Side-chain swaps in a nanobody against a DUF4160 protein

The target is a DUF4160 domain-containing protein from Bacteroidota.

Target sequence: MPVILRIKGFRFFFYSDEGFEPIHIHIEKAEKRGKIWLEPEYREDYLYGFTVGEVKDIRKIIDENIETLKSAWYEYFK

Starting nanobody (VHH), numbered sequentially rather than by an antibody scheme: QLQLQESGPGLVKPSETLSLTCTVSGGSDSAILDIDGWIRQPPGKGLEWIGHINYSGNTFYNPSLENRVTISVDTSKNQFSLKLSSVTAADTAVYYCARQDFYDDEGSLKSRLYRGQGTLVTVSS

Modelled complex:
Amino acid sequence: MPVILRIKGFRFFFYSDEGFEPIHIHIEKAEKRGKIWLEPEYREDYLYGFTVGEVKDIRKIIDENIETLKSAWYEYFK
Amino acid sequence: QLQLQESGPGLVKPSETLSLTCTVSGGSDSAILDIDGWIRQPPGKGLEWIGHINYSGNTFYNPSLENRVTISVDTSKNQFSLKLSSVTAADTAVYYCARQDFYDDEGSLKSRLYRGQGTLVTVSS
């Protein structure tokens, strides 16, 4: 479970056994969990337990770090 | 222990619809939410994700298949299904149903992935 970003108490990571899925990122903060697809476009799968403010923060962090997140995925699952 | 079993025809003619059902049985009383999906493995090739339906009822499909795929749930029967329309020989594969559930373990949300044994579907005239 490589953790790619740790920002504002969020952990952004992916599972090592999900490489056959389209590129996505998991988010956790305490008991809260999320999954967001990154291609062909940003699409929320689920964001369990996050507040509206946290959802906005997550979107902004992903937008600002999108190339880092995608590069990490493609390097790990090459 | 939760068990998943695929069922449906093993042979489908080209241009027709492949239809499979996954029946879920066993204990999952501790699960808070579930994600149900399908994957396949064409002969001699790697796994290919088909799609899933999340606990809110939203569906997500592999873009290469999305025009032909429907995943649905029948909670009253503990079943979920796959329909793949307009099949060709390229859709010949072993099809697996899968469930990811989420449960509370001493204040931490954990997940488990369950997969069926798989069923071969051959697309042939």

All structures and effects on binding here come from a structure prediction model, so they are plausible guesses and not measurements.

The first variant carries F102Y in the binder's CDR3 loop, and its predicted affinity is far higher than that of the start. The phenylalanine rests against target Y46. The tyrosine instead lies against target Y15 and H26 and hydrogen bonds to target E18. Binder Q100 also gains a hydrogen bond to E18, while binder L109 loses touch with target Y48. The swap adds only a hydroxyl, which probably lets the ring settle where aromatic neighbours and a carboxylate can be engaged together. F102Y is carried forward.

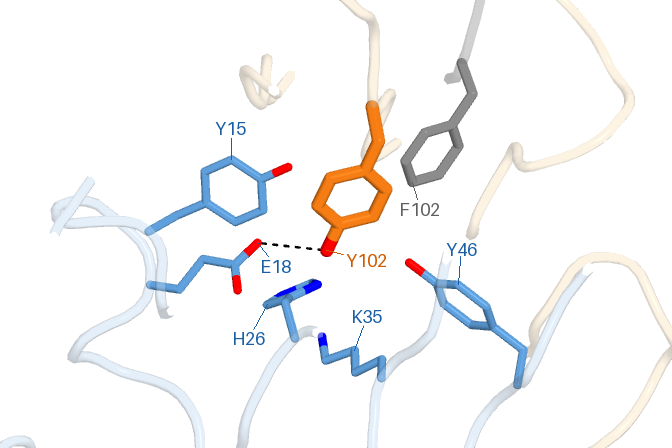
F102Y with target Y15, E18, H26, K35 and Y46 in blue, the old side chain in gray and the new in orange, with the old binder laid onto the new pose. Throughout, dashed lines are the polar contacts of just the one model drawn; the text counts only contacts that most of the models share.

L109D, also in CDR3, leaves predicted binding about the same as in the best design so far. The leucine leans on target R33. The aspartate forms salt bridges with target R11 and R33 and touches M1, F13, Y15 and E28, but it shares a negative charge with E28. Binder Q100 also loses its hydrogen bond to target E18. These gains and costs may cancel, and the leucine stays.

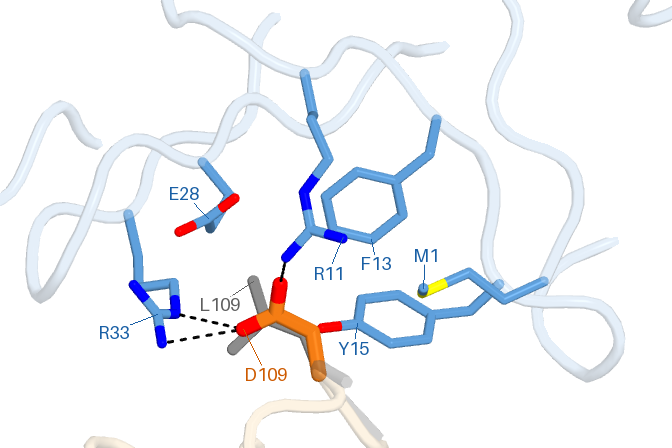
L109D among target M1, R11, F13, Y15, E28 and R33.

With Q100R in CDR3, the variant outperforms the best design so far in silico. Where glutamine offers a hydrogen bond to target E18, arginine lies along that residue and forms salt bridges with both it and target D17. A long, positively charged side chain appears well suited to this acidic target loop. Q100R joins F102Y.

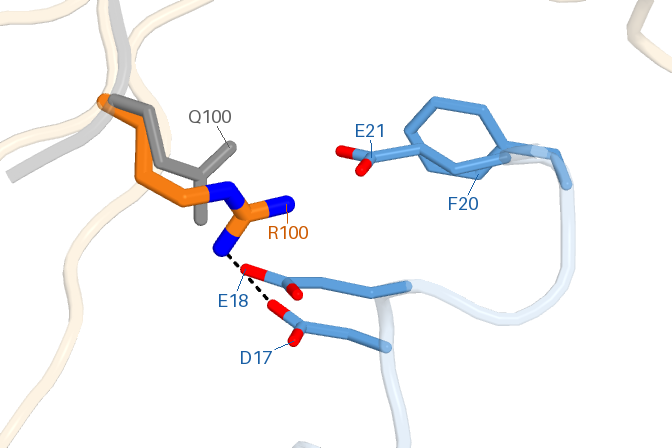
Q100R beside target D17, E18, F20 and E21.

The CDR1 swap L33F lowers predicted affinity. The binder's leucine fits against the target strand residues R33, Y46 and Y48, whereas the phenylalanine keeps R33 and Y46 but not Y48. The larger, rigid ring may fit this surface less comfortably than a branched aliphatic chain. The swap is dropped.

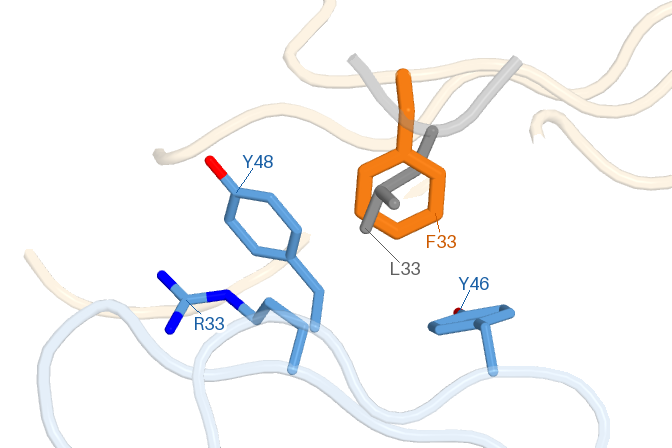
Binder swap L33F with target R33, Y46 and Y48.

Back in CDR3, L109N makes little difference to predicted binding. In the best design so far, the leucine contacts target F13, E28 and R33. Asparagine gives up F13 but stays against E28 and R33 and hydrogen bonds to both. This looks like an even trade of nonpolar contact for polar bonds, and L109 is retained.

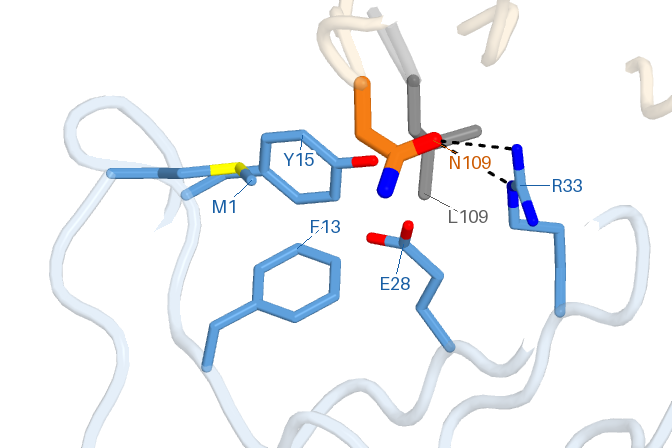
L109N with target M1, F13, Y15, E28 and R33.

The next variant combines A31G in CDR1 with T59P in CDR2, and predicted binding is stronger. Binder position 31 has no lasting contact with the target as either residue. At position 59, a backbone hydrogen bond to target R43 gives way to a glancing touch, and elsewhere binder Y102 now rests against target E18. These contacts do not readily explain the gain. Glycine frees the backbone and proline restricts it, so loop shape may be involved, but neither swap can be credited alone. Both are carried forward.

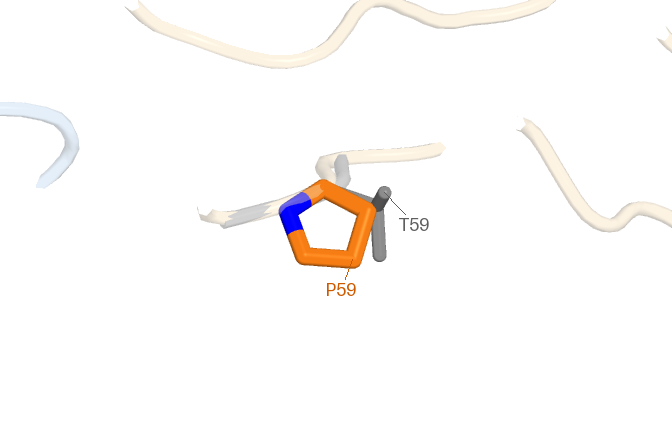
T59P, with no target residue near enough to draw.

Predicted affinity is essentially unchanged by D34P in CDR1. Neither the aspartate nor the proline consistently reaches the target. Binder I35 loses contact with target Y46, and binder Y102 no longer presses against target E18, apparently at little overall cost. The design keeps D34.

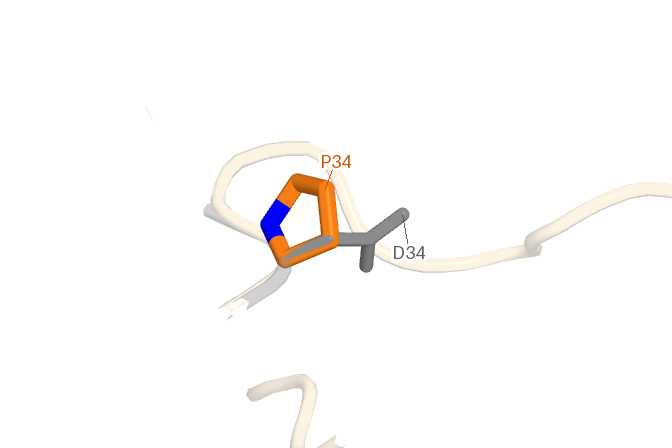
D34P, with no target residue within drawing range.

A variant pairing F60N in CDR2 with Y102R in CDR3 underperforms by a wide margin in silico. Binder F60 spreads across target W37, R43, E44 and D45. The smaller asparagine hydrogen bonds to W37, R43 and D45 but sits snugly only against W37. Arginine at 102 loses the tyrosine's contacts with target Y15, E18 and H26 and brings its positive charge near target R33. Also lost are the contacts of binder L33 with target Y46 and binder P63 with target P40, and the salt bridge that binder R100 makes to target E21 in the best design so far. Lost aromatic surface and charge repulsion are both plausible causes, though their shares cannot be separated. Neither swap is kept.

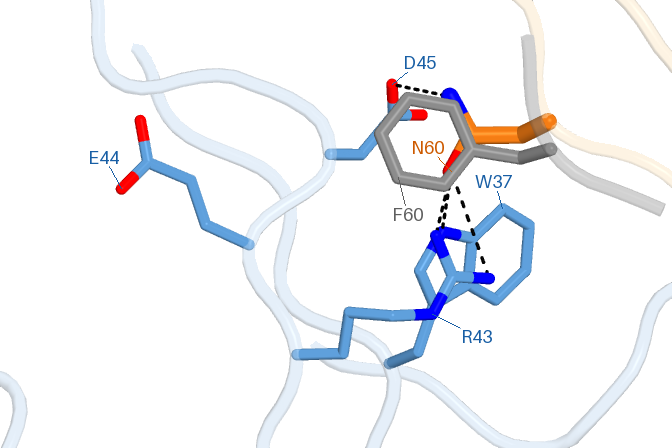
F60N against target W37, R43, E44 and D45.

R100Y in CDR3 makes predicted binding much weaker. The arginine forms salt bridges with target D17, E18 and E21, while the tyrosine only grazes those residues and target F20. A neutral ring seems a poor substitute for a flexible cation among these carboxylates, so R100 stays.

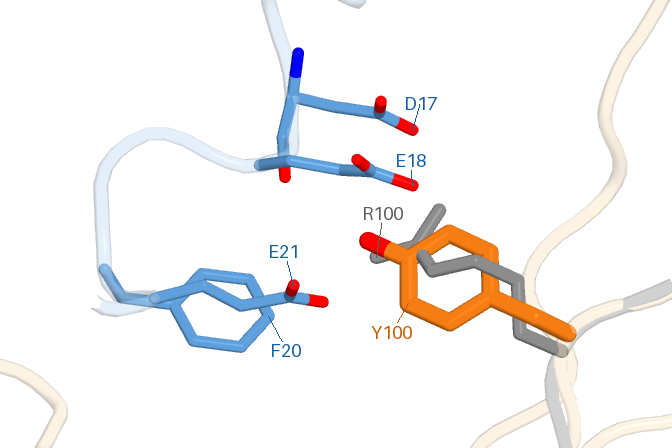
R100Y near target D17, E18, F20 and E21.

When H52Y and F60W are made together in CDR2, predicted affinity is far lower. In the best design so far, binder H52 touches target W37 and hydrogen bonds to target D45, and binder F60 covers the same residues along with target R43 and E44. The variant cannot be placed reliably on the target, so there are no new contacts to interpret. Enlarging both side chains may overcrowd their shared patch, but that is conjecture. Both swaps are set aside.

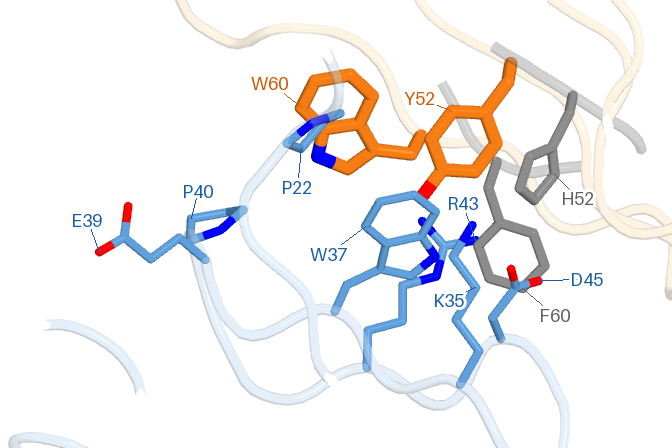
H52Y and F60W with target residues including K35, W37, R43 and D45.

Combining F60L in CDR2 with Y102R in CDR3 gives much weaker predicted binding. The leucine preserves contact with target W37, R43 and D45 but not E44. The arginine again abandons the tyrosine's partners and lies against the like-charged target R33. Binder L113 picks up target F20, but binder L33, P63 and R100 lose target Y48, P40 and E21, respectively. Y102R is a reasonable suspect because it accompanies a large drop with either replacement at 60, although both variants also remove the F60 ring. The pair is not adopted.

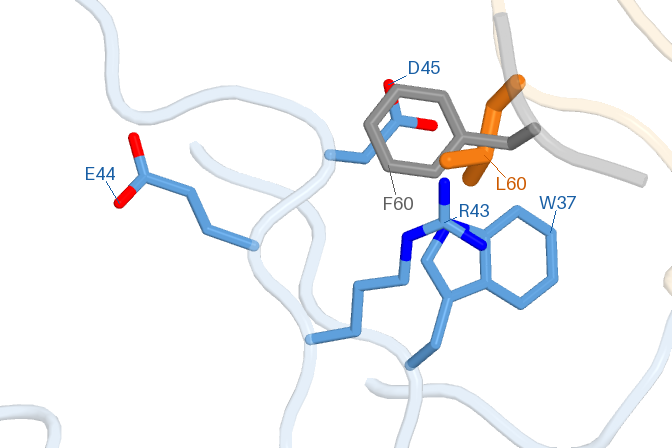
F60L with target W37, R43, E44 and D45.

The CDR3 variant G107D performs on a par with the best design so far in silico. Glycine makes no stable contact, and aspartate merely brushes target R11. Opposite charges probably contribute little when they meet so loosely, and G107 remains.

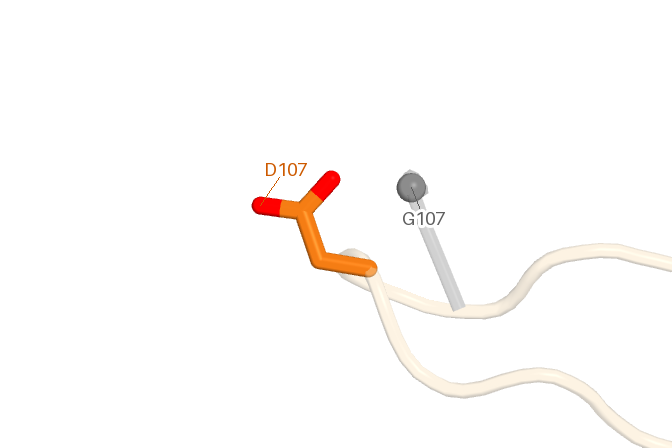
G107D, with no target residue close enough to appear.

With S111V in CDR3, predicted affinity is much lower. Serine and valine both touch target Y15, so the contact changes lie elsewhere. Binder Y102 gains contact and a hydrogen bond with target Y46, and binder L109 gains a backbone hydrogen bond to target R33. Meanwhile, binder L33 loses target R33 and Y46, and binder R100 loses its salt bridge to target E21. The branched valine may shift the loop and disturb the wider fit, though its own contacts do not explain the drop. Serine is retained.

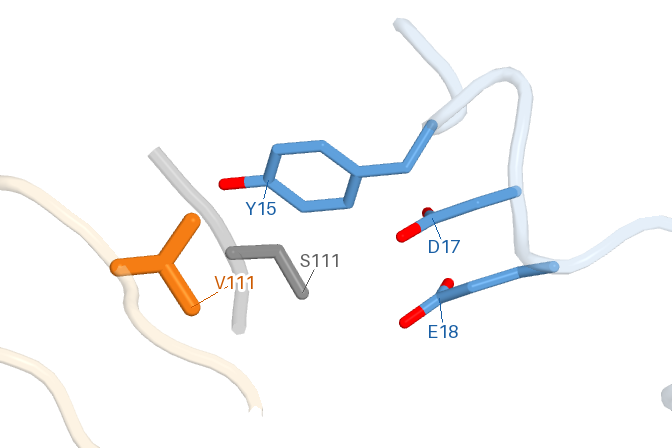
S111V beside target Y15, D17 and E18.

The R100S variant underperforms in silico. The short CDR3 serine holds no regular contact with the target, so the salt bridges to target D17, E18 and E21 disappear. Binder L33 also loses target Y46. As with tyrosine here, the missing charge is the likely cost, and the milder penalty may mean that a small residue is easier to accommodate. The arginine is kept.

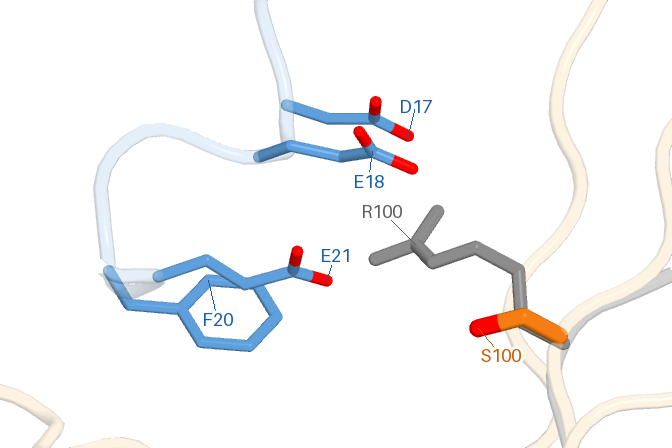
R100S with target D17, E18, F20 and E21.

Swapping in both L33I in CDR1 and Y55F in CDR2 leaves predicted affinity about level. Isoleucine keeps the leucine's contacts with target R33 and Y46 but loses Y48. Phenylalanine at 55 lies against target Y46 and Y48 just as tyrosine does, and binder Y102 gains a hydrogen bond to target K35. The conservative pair is tolerated, which suggests that losing Y48 may not by itself explain the L33F result. Neither swap is carried forward.

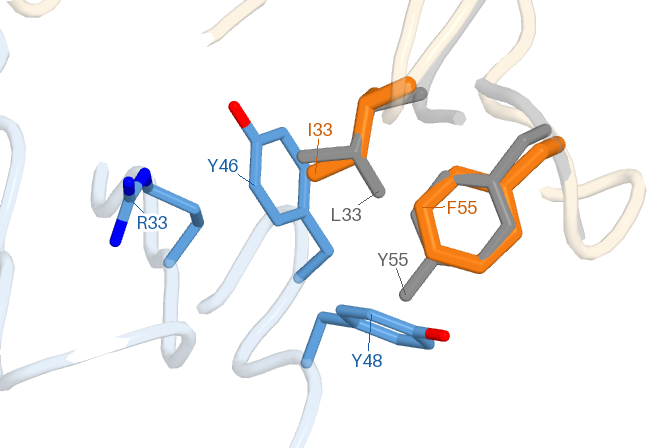
Binder swaps L33I and Y55F with target R33, Y46 and Y48.

For L33F in CDR1 together with Y102F in CDR3, predicted binding is far weaker. Binder F33 touches target Y46 and Y48 but loses target R33. Without its hydroxyl, the ring at 102 leaves target Y15, E18 and H26 and returns to Y46. Binder H52 gains target K35, while binder R100 loses target E21 and binder L109 loses target M1 and F13. Phenylalanine is the less favored residue in the single-swap comparison at each position, so both swaps probably contribute. Both are dropped.

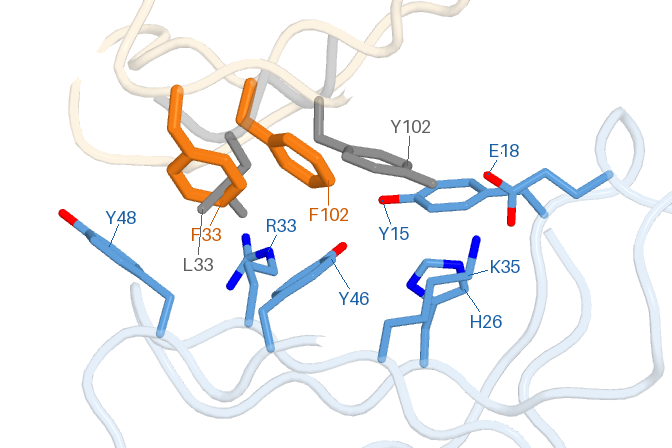
L33F and Y102F with target Y15, E18, H26, R33, K35, Y46 and Y48.

K110F in CDR3 has no appreciable effect on predicted affinity. Lysine and phenylalanine each only skim target Y15, which may be why so large a change in chemistry matters so little. K110 stays.

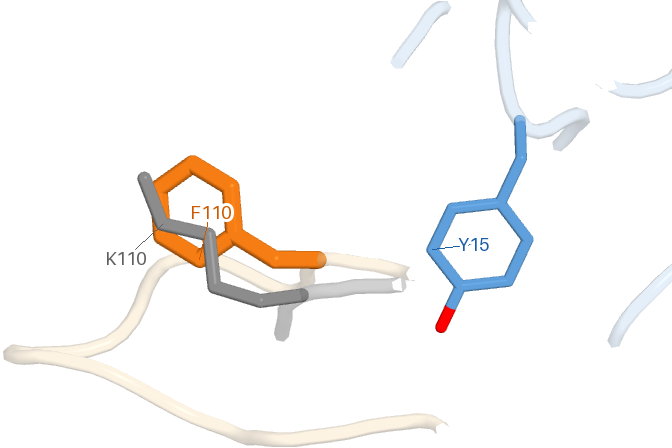
K110F next to target Y15.

The best design overall carries A31G, T59P, Q100R and F102Y. It far outperforms the start in silico, and its interface is predicted with confidence.

Its sequence: QLQLQESGPGLVKPSETLSLTCTVSGGSDSGILDIDGWIRQPPGKGLEWIGHINYSGNPFYNPSLENRVTISVDTSKNQFSLKLSSVTAADTAVYYCARRDYYDDEGSLKSRLYRGQGTLVTVSS

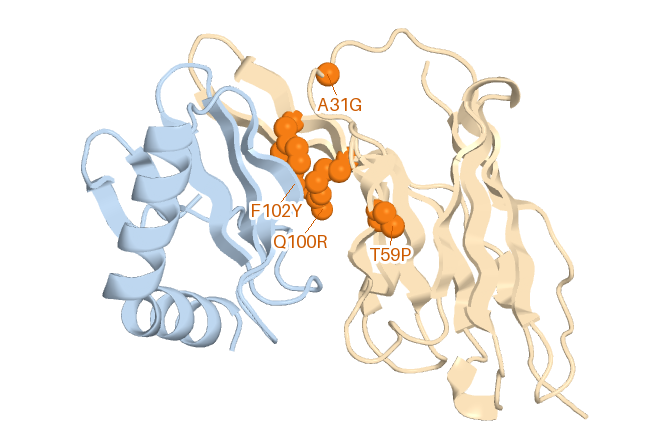
The whole final complex, with the target in pale blue, the binder in pale orange and the side chains that differ from the start as orange spheres.

Against this target, the predictions most clearly favor a CDR3 that engages the acidic loop. That means arginine at binder position 100 to pair with target D17, E18 and E21, and tyrosine at 102 to lie against target Y15 and H26 while hydrogen bonding to E18. Serine is strongly preferred to valine at binder position 111. Glycine at 31 and proline at 59 are favored as a pair, despite making little direct contact.

The rest of the modelled interface leans on the target's aromatic residues. Binder I32, L33, I35 and Y55 cover the patch formed by target Y46 and Y48, with an aliphatic side chain preferred at 33. Binder H52 and F60 meet target W37, and binder H52 and N54 hydrogen bond to target D45. In the binder's framework, I39 and W49 contact target F20, though no variant tests them.

The predictions argue against removing the charge at binder position 100, removing the hydroxyl at 102 or placing phenylalanine at 33. They also disfavor enlarging 52 and 60 together, or combining a smaller residue at 60 with arginine at 102, which ends up beside target R33. Binder positions 34, 107, 109 and 110 accept the swaps tried, but none of those raises predicted affinity.